# Nanobody variants against a DUF222 domain-containing protein

The target is a DUF222 domain-containing protein from Streptosporangiales, possibly a single domain of it.

Target sequence: MTYAELHALVEAADQNARRVVAQAALLLDLRGRQLSALRNTYPAWDIGHQGDPSGVLWWIAELRQPVTPELVAAGVSRMIRREDAIALAATLAWQTALLHTVRPVL

Starting nanobody: EVQLVESGGGLVQAGGSLRLSCAASGSISSSFSTRWYRQAPGKQRELVASIISSGDTSYVDSVKGRFTISRDNAENTLYLQMNSLKPEDTAVYYCWDSPVGDPDGEYWGQGTQVTVSS

Predicted starting complex, target first:
């Protein structure tokens, strides 16, 4: 390996690392904006992320009010776990509609 | 199975401070969220504060800026620092935990009384 070949290899590795860092920054910014949008839209839920031991990042929503037998019977989940923000949003929309269908017995 | 025991409640004058503690028998760091609720006489139990696994916190509007939820994973303990207490904060305070691995499990402590005199 020549000195010129070594320098070219080091420069390619450096460009690759910069590309990876730039991609990660864009993904983190998108993730932050998606999280804020979900929290603003669905205030009845605690919404965030949780990593599993295999390194998968889950999107989690957990209902803030106590889960009653009436809510369970209506199909309301205490906790929702989905693989991305779009999937979580779809579930939250449906689950929130179910919350509105449950009324106190008078 | 998780057991939760609250402490630190009592009688305090308006404007005073209290720190509530909740000791857990199981690891609270494995839960997505842990919370404080309160119940005043004749009222429904209401959420006061929540902390999730990322460390992000949320509060009911009436306590924002006055109360701080925190946890100590090494001590397996949840805290609620309550400053600038008002008579309307008078309630029984409950800690709450819902371990991820227990599909039926949400666990409540027995509660600790907080009374704020004017």
């Amino acid at each position: 390996m020549t000195y010129a070949e070594l320098h070219a290899l080091v420069e390619a590795a450096d460009q690759n690392a910069r590309r990876v860092v730039a991609q990660a920054a864009l993904l983190l910014d998108l993730r932050g904006r998606q999280l804020s949008a979900l929290r603003n839209t669905y205030p009845a839920w605690d919404i965030g992320h949780q990593g599993d031991p295999s390194g998968v990042l889950w999107w989690i929503a957990e209902l803030r009010q106590p889960v009653t037998p009436e809510l369970v019977a209506a199909g309301v989940s205490r906790m929702i776990r989905r693989e991305d923000a779009i999937a979580l949003a779809a579930t939250l929309a449906w689950q929130t509609a179910l919350l509105h269908t449950v009324r106190p017995v008078l | 199975e998780v057991q939760l025991v609250e402490s630190g409640g009592g009688l305090v004058q308006a404007g005073g401070s209290l720190r509530l503690s909740c000791a857990a028998s199981g690891s609270i760091s494995s839960s997505f969220s842990t919370r404080w609720y309160r119940q005043a006489p004749g009222k429904q139990r209401e959420l006061v504060a929540s902390i999730i696994s990322s460390g992000d916190t949320s509060y009911v509007d009436s306590v924002k800026g006055r109360f701080t939820i925190s946890r100590d994973n090494a001590e397996n303990t949840l805290y609620l620092q309550m400053n600038s207490l008002k008579p309307e904060d008078t309630a029984v305070y409950y800690c709450w935990d819902s371990p991820v691995g227990d599909p039926d499990g949400e666990y409540w402590g027995q509660g600790t009384q907080v009374t704020v005199s004017s």

The site lies across target strands carrying acidic Asp46 and Glu62 beside Gly48 and Ile60, flanked by Arg39 on a helix and Arg78 in a loop. All structures and binding effects here are predictions, and experiments might show otherwise. Each variant is made from and compared with the parent sequence, the best design so far.

## Phenylalanine 32 to isoleucine

This CDR1 change is predicted to weaken binding greatly. Phe32 rests against target Asp46, Ile47, Gly48, Ile60 and Glu62, whereas the variant cannot be placed reliably. A branched side chain probably covers this strand surface less well than a flat ring.

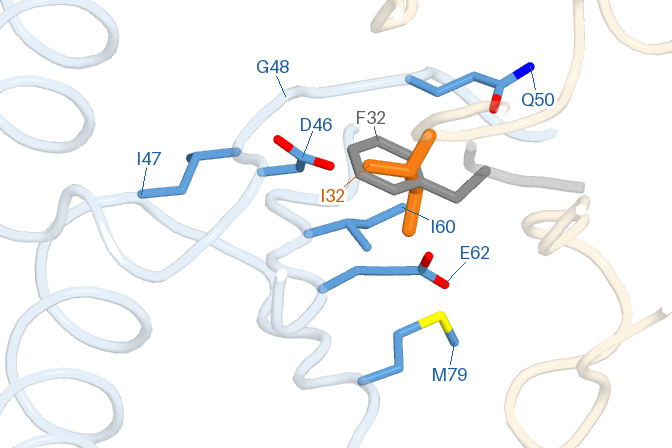
Phenylalanine 32 (gray) to isoleucine (orange), with target residues including Gly48, Ile60 and Glu62 in blue. Dashes in these pictures mark polar contacts in a single prediction; the text goes by what most predictions agree on, which may be fewer bonds.

## Aspartate 56 to leucine

Leucine at this CDR2 position comes out behind in the prediction. It still touches target Arg39 but cannot form aspartate's salt bridge, suggesting that charge matters more than packing here.

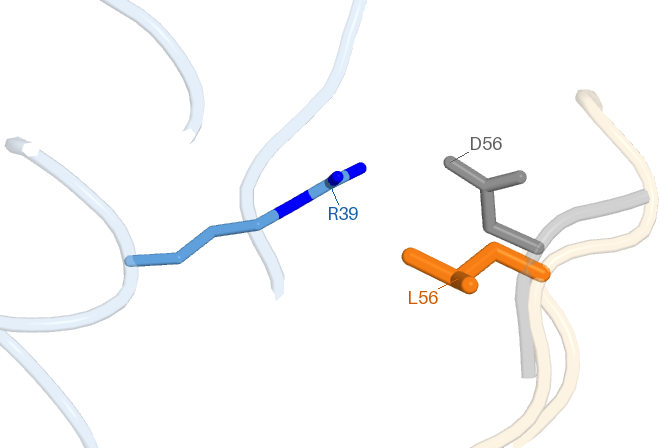
Aspartate 56 to leucine, beside target Arg39.

## Aspartate 56 to glycine

Glycine is also predicted to weaken binding. The carboxylate that pairs with target Arg39 is gone, a plausible cause, although the variant's placement is uncertain.

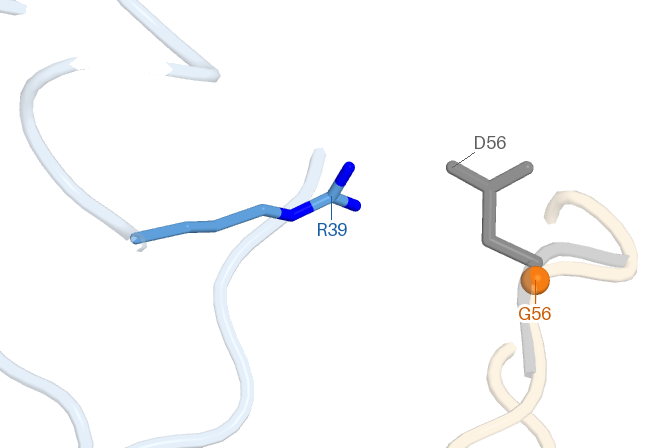
Aspartate 56 to glycine, beside target Arg39.

## Arginine 35 to glutamate

Reversing this CDR1 charge comes out far behind in the prediction. Arg35 forms salt bridges with target Asp46 and Glu62 and hydrogen bonds to the backbone from Glu62 to Arg64. The variant finds no dependable pose, probably because those acids repel glutamate.

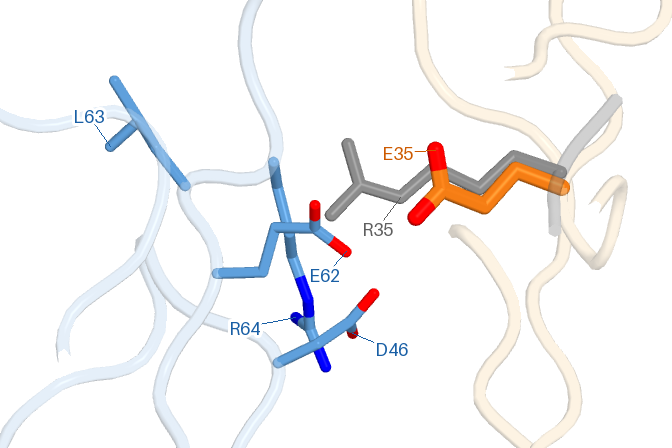
Arginine 35 to glutamate, overlaid on the earlier design's pose, with target Asp46, Glu62 and Arg64.

## Serine 30 to threonine and arginine 35 to lysine

Together, these CDR1 changes are predicted to strengthen binding, and both enter the parent sequence. Ser30 only grazes target Gln50, while Thr30 lies against Asp52 and Pro53. Lys35 retains the Glu62 salt bridge but gives up arginine's other contacts.

Elsewhere, binder Ser29 and Val100 gain contacts with target Gln50 and Asp52, respectively. Binder Leu47 and Ser50 lose theirs, and Asp56 loses its salt bridge. The interface appears to redistribute, and this variant alone cannot apportion the credit.

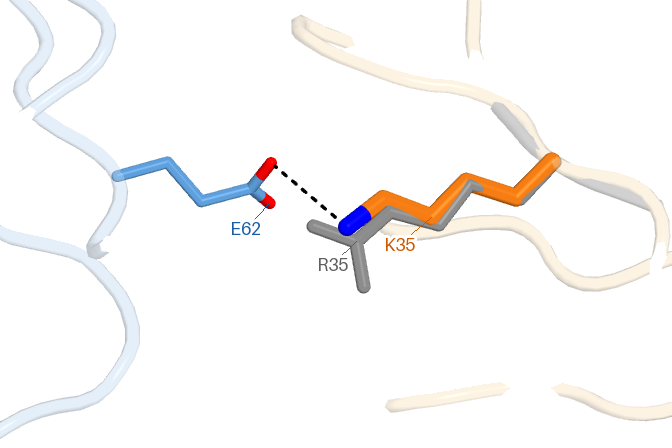
Arginine 35 to lysine near target Glu62, with the old binder overlaid on the new pose.

## Serine 54 to aspartate

This CDR2 variant comes out ahead in the prediction and becomes the parent sequence. Serine scarcely reaches target Arg39, whereas aspartate forms a salt bridge with it, apparently taking over the former role of binder Asp56.

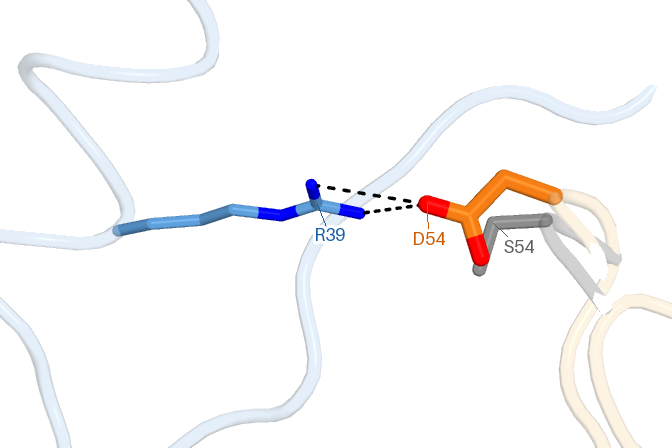
Serine 54 to aspartate, beside target Arg39.

## Isoleucine 52 to tyrosine

Enlarging this CDR2 residue is predicted to weaken binding sharply. Ile52 only brushes target Arg39 and Asp46; tyrosine contacts Asp46, Glu62 and Arg64, and the pose shifts. Despite gains elsewhere, binder Phe32 loses target Gln50, Ser53 loses its hydrogen bond to the His49 backbone, and Asp54 loses its salt bridge. The ring may fit only by displacing its neighbors.

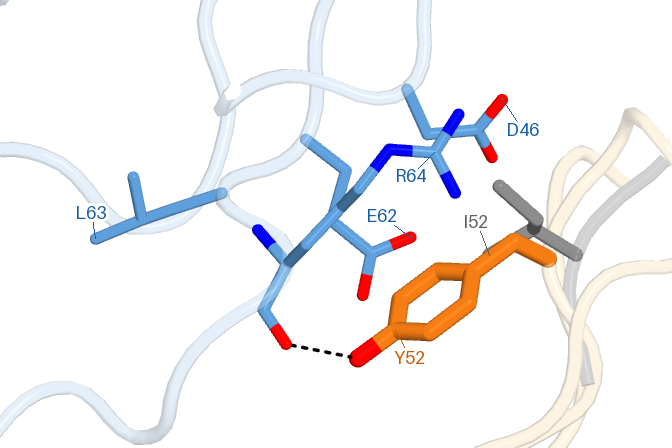
Isoleucine 52 to tyrosine near target Asp46, Glu62 and Arg64, with the old binder overlaid on the new pose.

## Isoleucine 52 to tyrosine and glycine 101 to phenylalanine

The pair comes out far behind in the prediction. In CDR3, Gly101 hardly meets target Arg81, while Phe101 covers the target from Gln50 to Pro53. Tyr52 reaches target Asp46 and Arg64, but binder Thr30, Phe32 and Ser53 lose existing contacts. Given its effect alone, tyrosine could account for the setback.

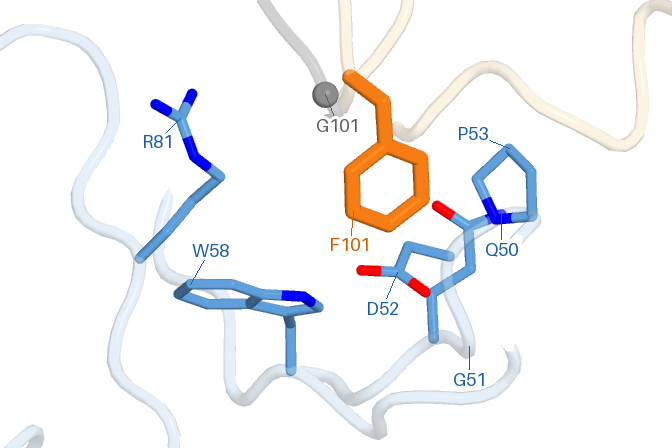
Glycine 101 to phenylalanine, with target Gln50 through Pro53, Trp58 and Arg81.

## Isoleucine 52 to tyrosine and aspartate 56 to serine

These changes are predicted to weaken binding greatly. Asp56 is now marginal at target Arg39, and serine makes no lasting contact. Tyr52 hydrogen bonds to target Asp46, but the links from binder Phe32 to Gln50 and Ser53 to His49 disappear again, pointing toward tyrosine as the likelier cause.

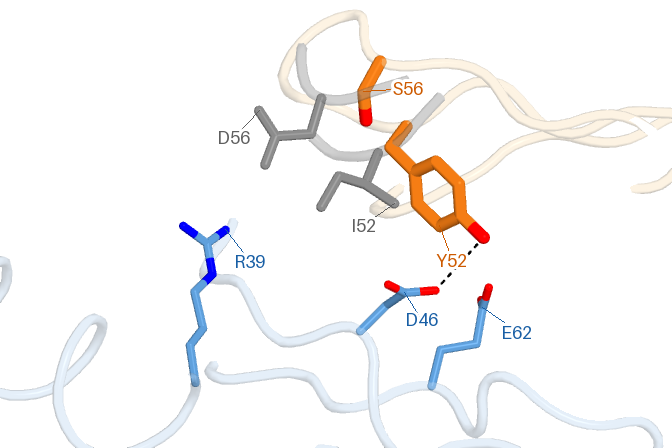
Isoleucine 52 to tyrosine and aspartate 56 to serine, with target Arg39, Asp46 and Glu62.

## Threonine 30 to tyrosine

Tyrosine here is predicted to strengthen binding and is carried forward. In the current parent sequence, Thr30 touches only target Pro53; Tyr30 spans Asp52 as well. Aromatic rings often sit well against proline, which may explain the gain.

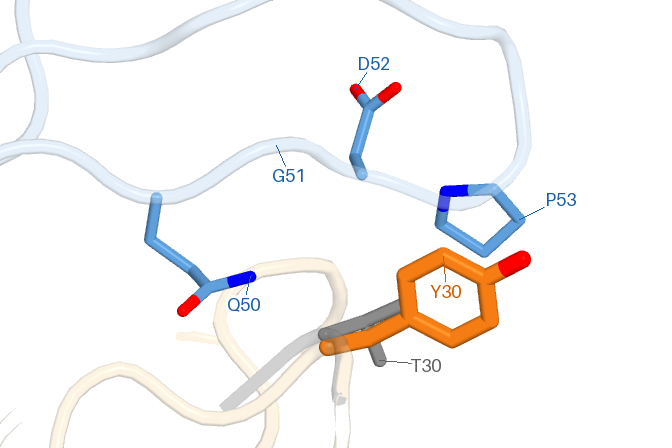
Threonine 30 to tyrosine, beside target Gln50 through Pro53.

## Glycine 101 to phenylalanine

On its own, this change leaves predicted binding about the same and is not kept. Phe101 meets target Pro53, where glycine only skims Arg81, but the added packing brings no evident benefit.

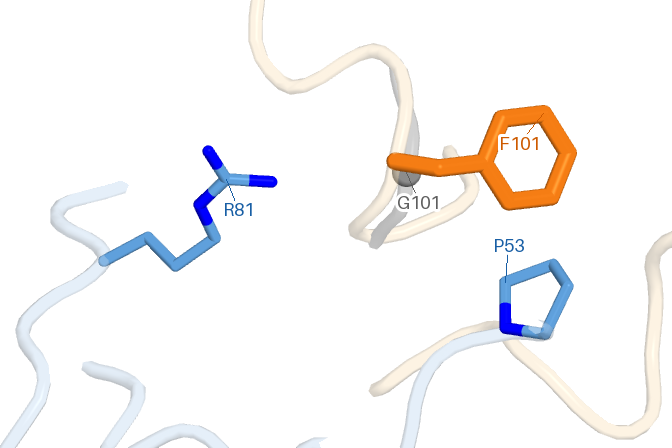
Glycine 101 to phenylalanine, with target Pro53 and Arg81.

## Isoleucine 52 to tyrosine, with Tyr30 present

The variant comes out far behind in the prediction. Both side chains contact target Asp46, and tyrosine adds a hydrogen bond to it. Yet binder Phe32 and Ser53 again lose target Gln50 and His49, consistent with the larger residue disturbing nearby contacts.

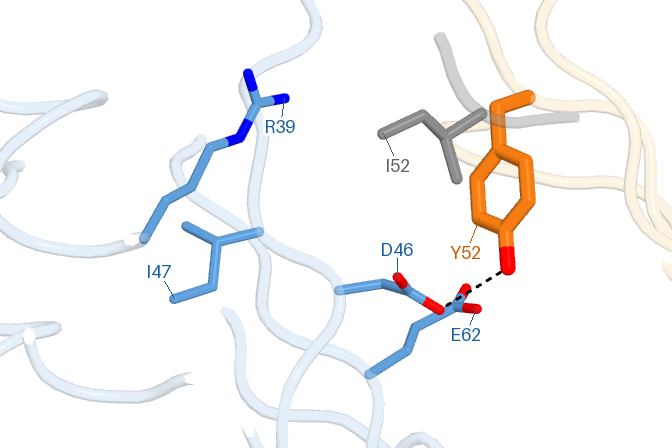
Isoleucine 52 to tyrosine, with target Arg39, Asp46, Ile47 and Glu62.

## Lysine 35 to arginine

Restoring arginine is predicted to weaken binding greatly. It keeps the salt bridge to target Glu62 and regains Asp46 and the backbone hydrogen bonds. However, CDR3 contacts rearrange: alongside some gains, binder Val100 loses target Arg81, and Glu106 loses its salt bridge to Arg78. Those losses may outweigh the additions. This isolated reversal suggests that lysine contributes to the earlier paired improvement.

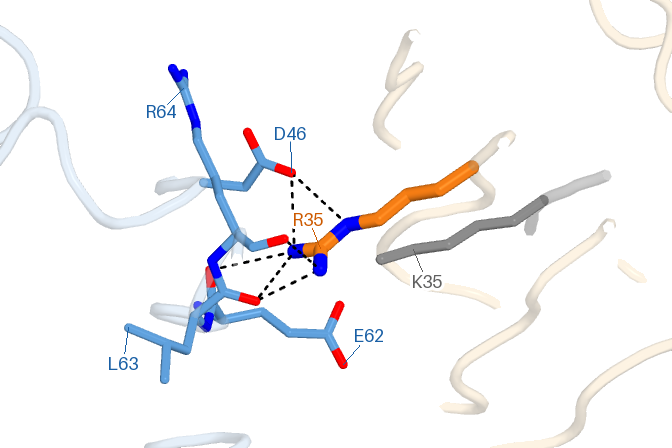
Lysine 35 to arginine, with target Asp46 and Glu62 through Arg64.

## Lysine 35 to arginine and isoleucine 52 to tyrosine

Combined, these changes come out far behind in the prediction. Arg35 keeps the salt bridge to target Glu62 but sits near the like-charged Arg78, while Tyr52 adds a hydrogen bond to Asp46. Binder Phe32, Val100 and Pro103 all lose contacts, and neither change appears to compensate for the other.

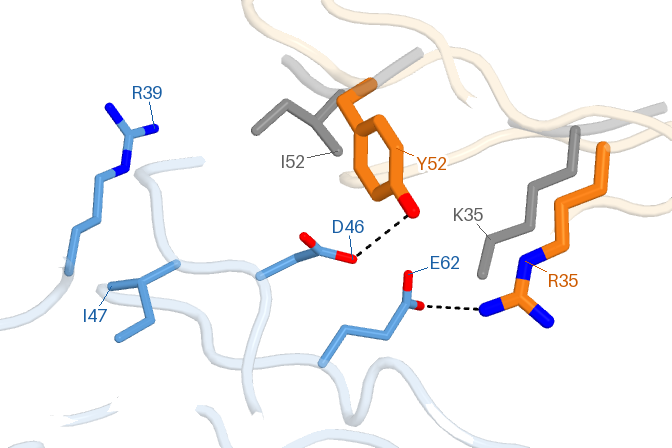
Lysine 35 to arginine and isoleucine 52 to tyrosine, with target Arg39, Asp46 and Glu62.

## Phenylalanine 32 to serine

Serine is predicted to weaken binding sharply. The ring's broad contact with the target strands, now including Gln50, gives way to an uncertain pose. As with isoleucine, loss of the aromatic surface is the likely reason.

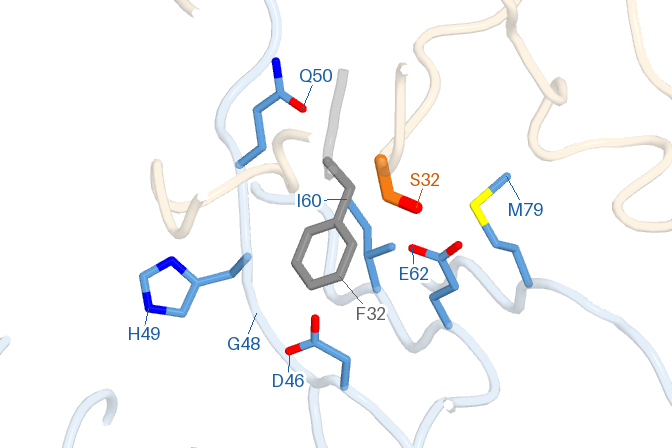
Phenylalanine 32 to serine, with target Asp46, Gly48, Gln50, Ile60 and Glu62.

## Glutamate 106 to leucine

This CDR3 variant comes out behind in the prediction. Leucine still lies against target Arg78 but lacks glutamate's salt bridge, so the charge seems to be what is missed.

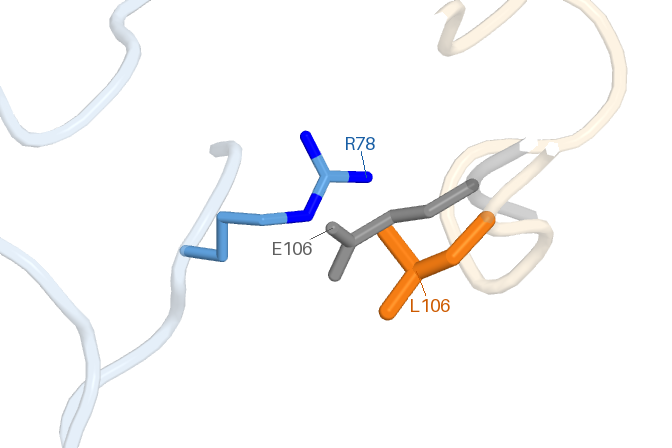
Glutamate 106 to leucine, beside target Arg78.

## Serine 31 to glycine and serine 98 to arginine

The combination is predicted to weaken binding greatly, and no reliable pose emerges. Ser31 in CDR1 only grazes target Gln50, while Ser98 in CDR3 hydrogen bonds to Arg78. Arginine could crowd and repel Arg78, and glycine could loosen CDR1, but their effects cannot be separated.

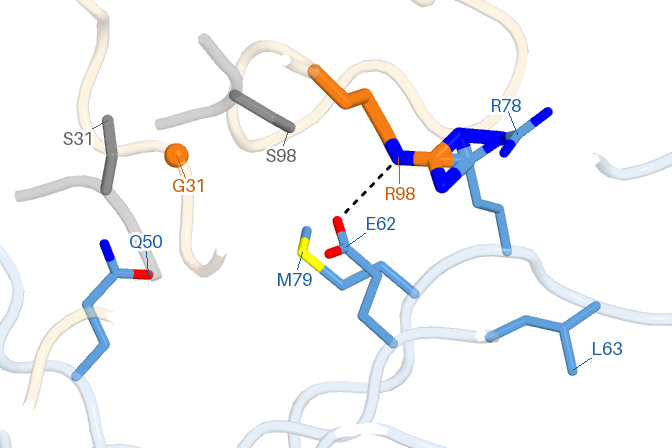
Serine 31 to glycine and serine 98 to arginine, with target Gln50, Glu62 and Arg78.

## What the predictions favor

The best design carries Tyr30, Lys35 and Asp54. It comes out far ahead of the starting nanobody in the prediction, with moderate confidence in its interface.

Final sequence: EVQLVESGGGLVQAGGSLRLSCAASGSISYSFSTKWYRQAPGKQRELVASIISDGDTSYVDSVKGRFTISRDNAENTLYLQMNSLKPEDTAVYYCWDSPVGDPDGEYWGQGTQVTVSS

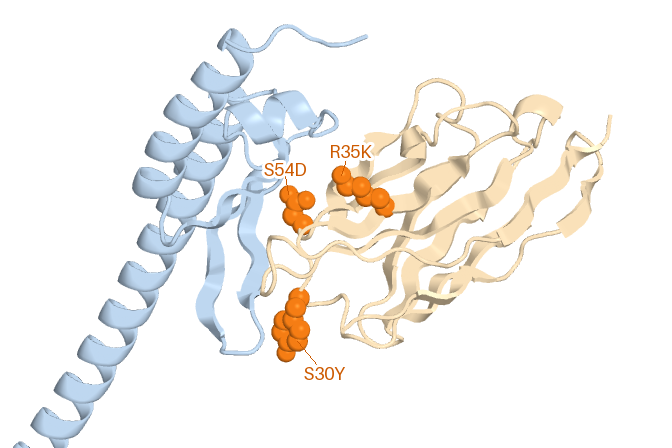
The final complex, with the target pale blue, the binder pale orange and side chains that differ from the start as orange spheres.

The predictions favor aromatic side chains in CDR1: Phe32 across the target strands and Tyr30 against target Asp52 and Pro53. They also favor complementary charges, with binder Lys35 at target Glu62, Asp54 at Arg39 and Glu106 at Arg78. Small polar binder residues Ser33, Ser53 and Ser98 supply hydrogen bonds, while Val100 nestles against target Trp58, Ile60 and Arg81.

Changes to avoid include removing the ring at binder position 32, replacing salt-bridging acids with neutral residues, and placing glutamate at 35 or, less certainly, arginine at 98. Lysine is preferred to arginine at 35, and isoleucine to tyrosine at 52: the larger residues can add contacts of their own, but apparently at the expense of the surrounding interface.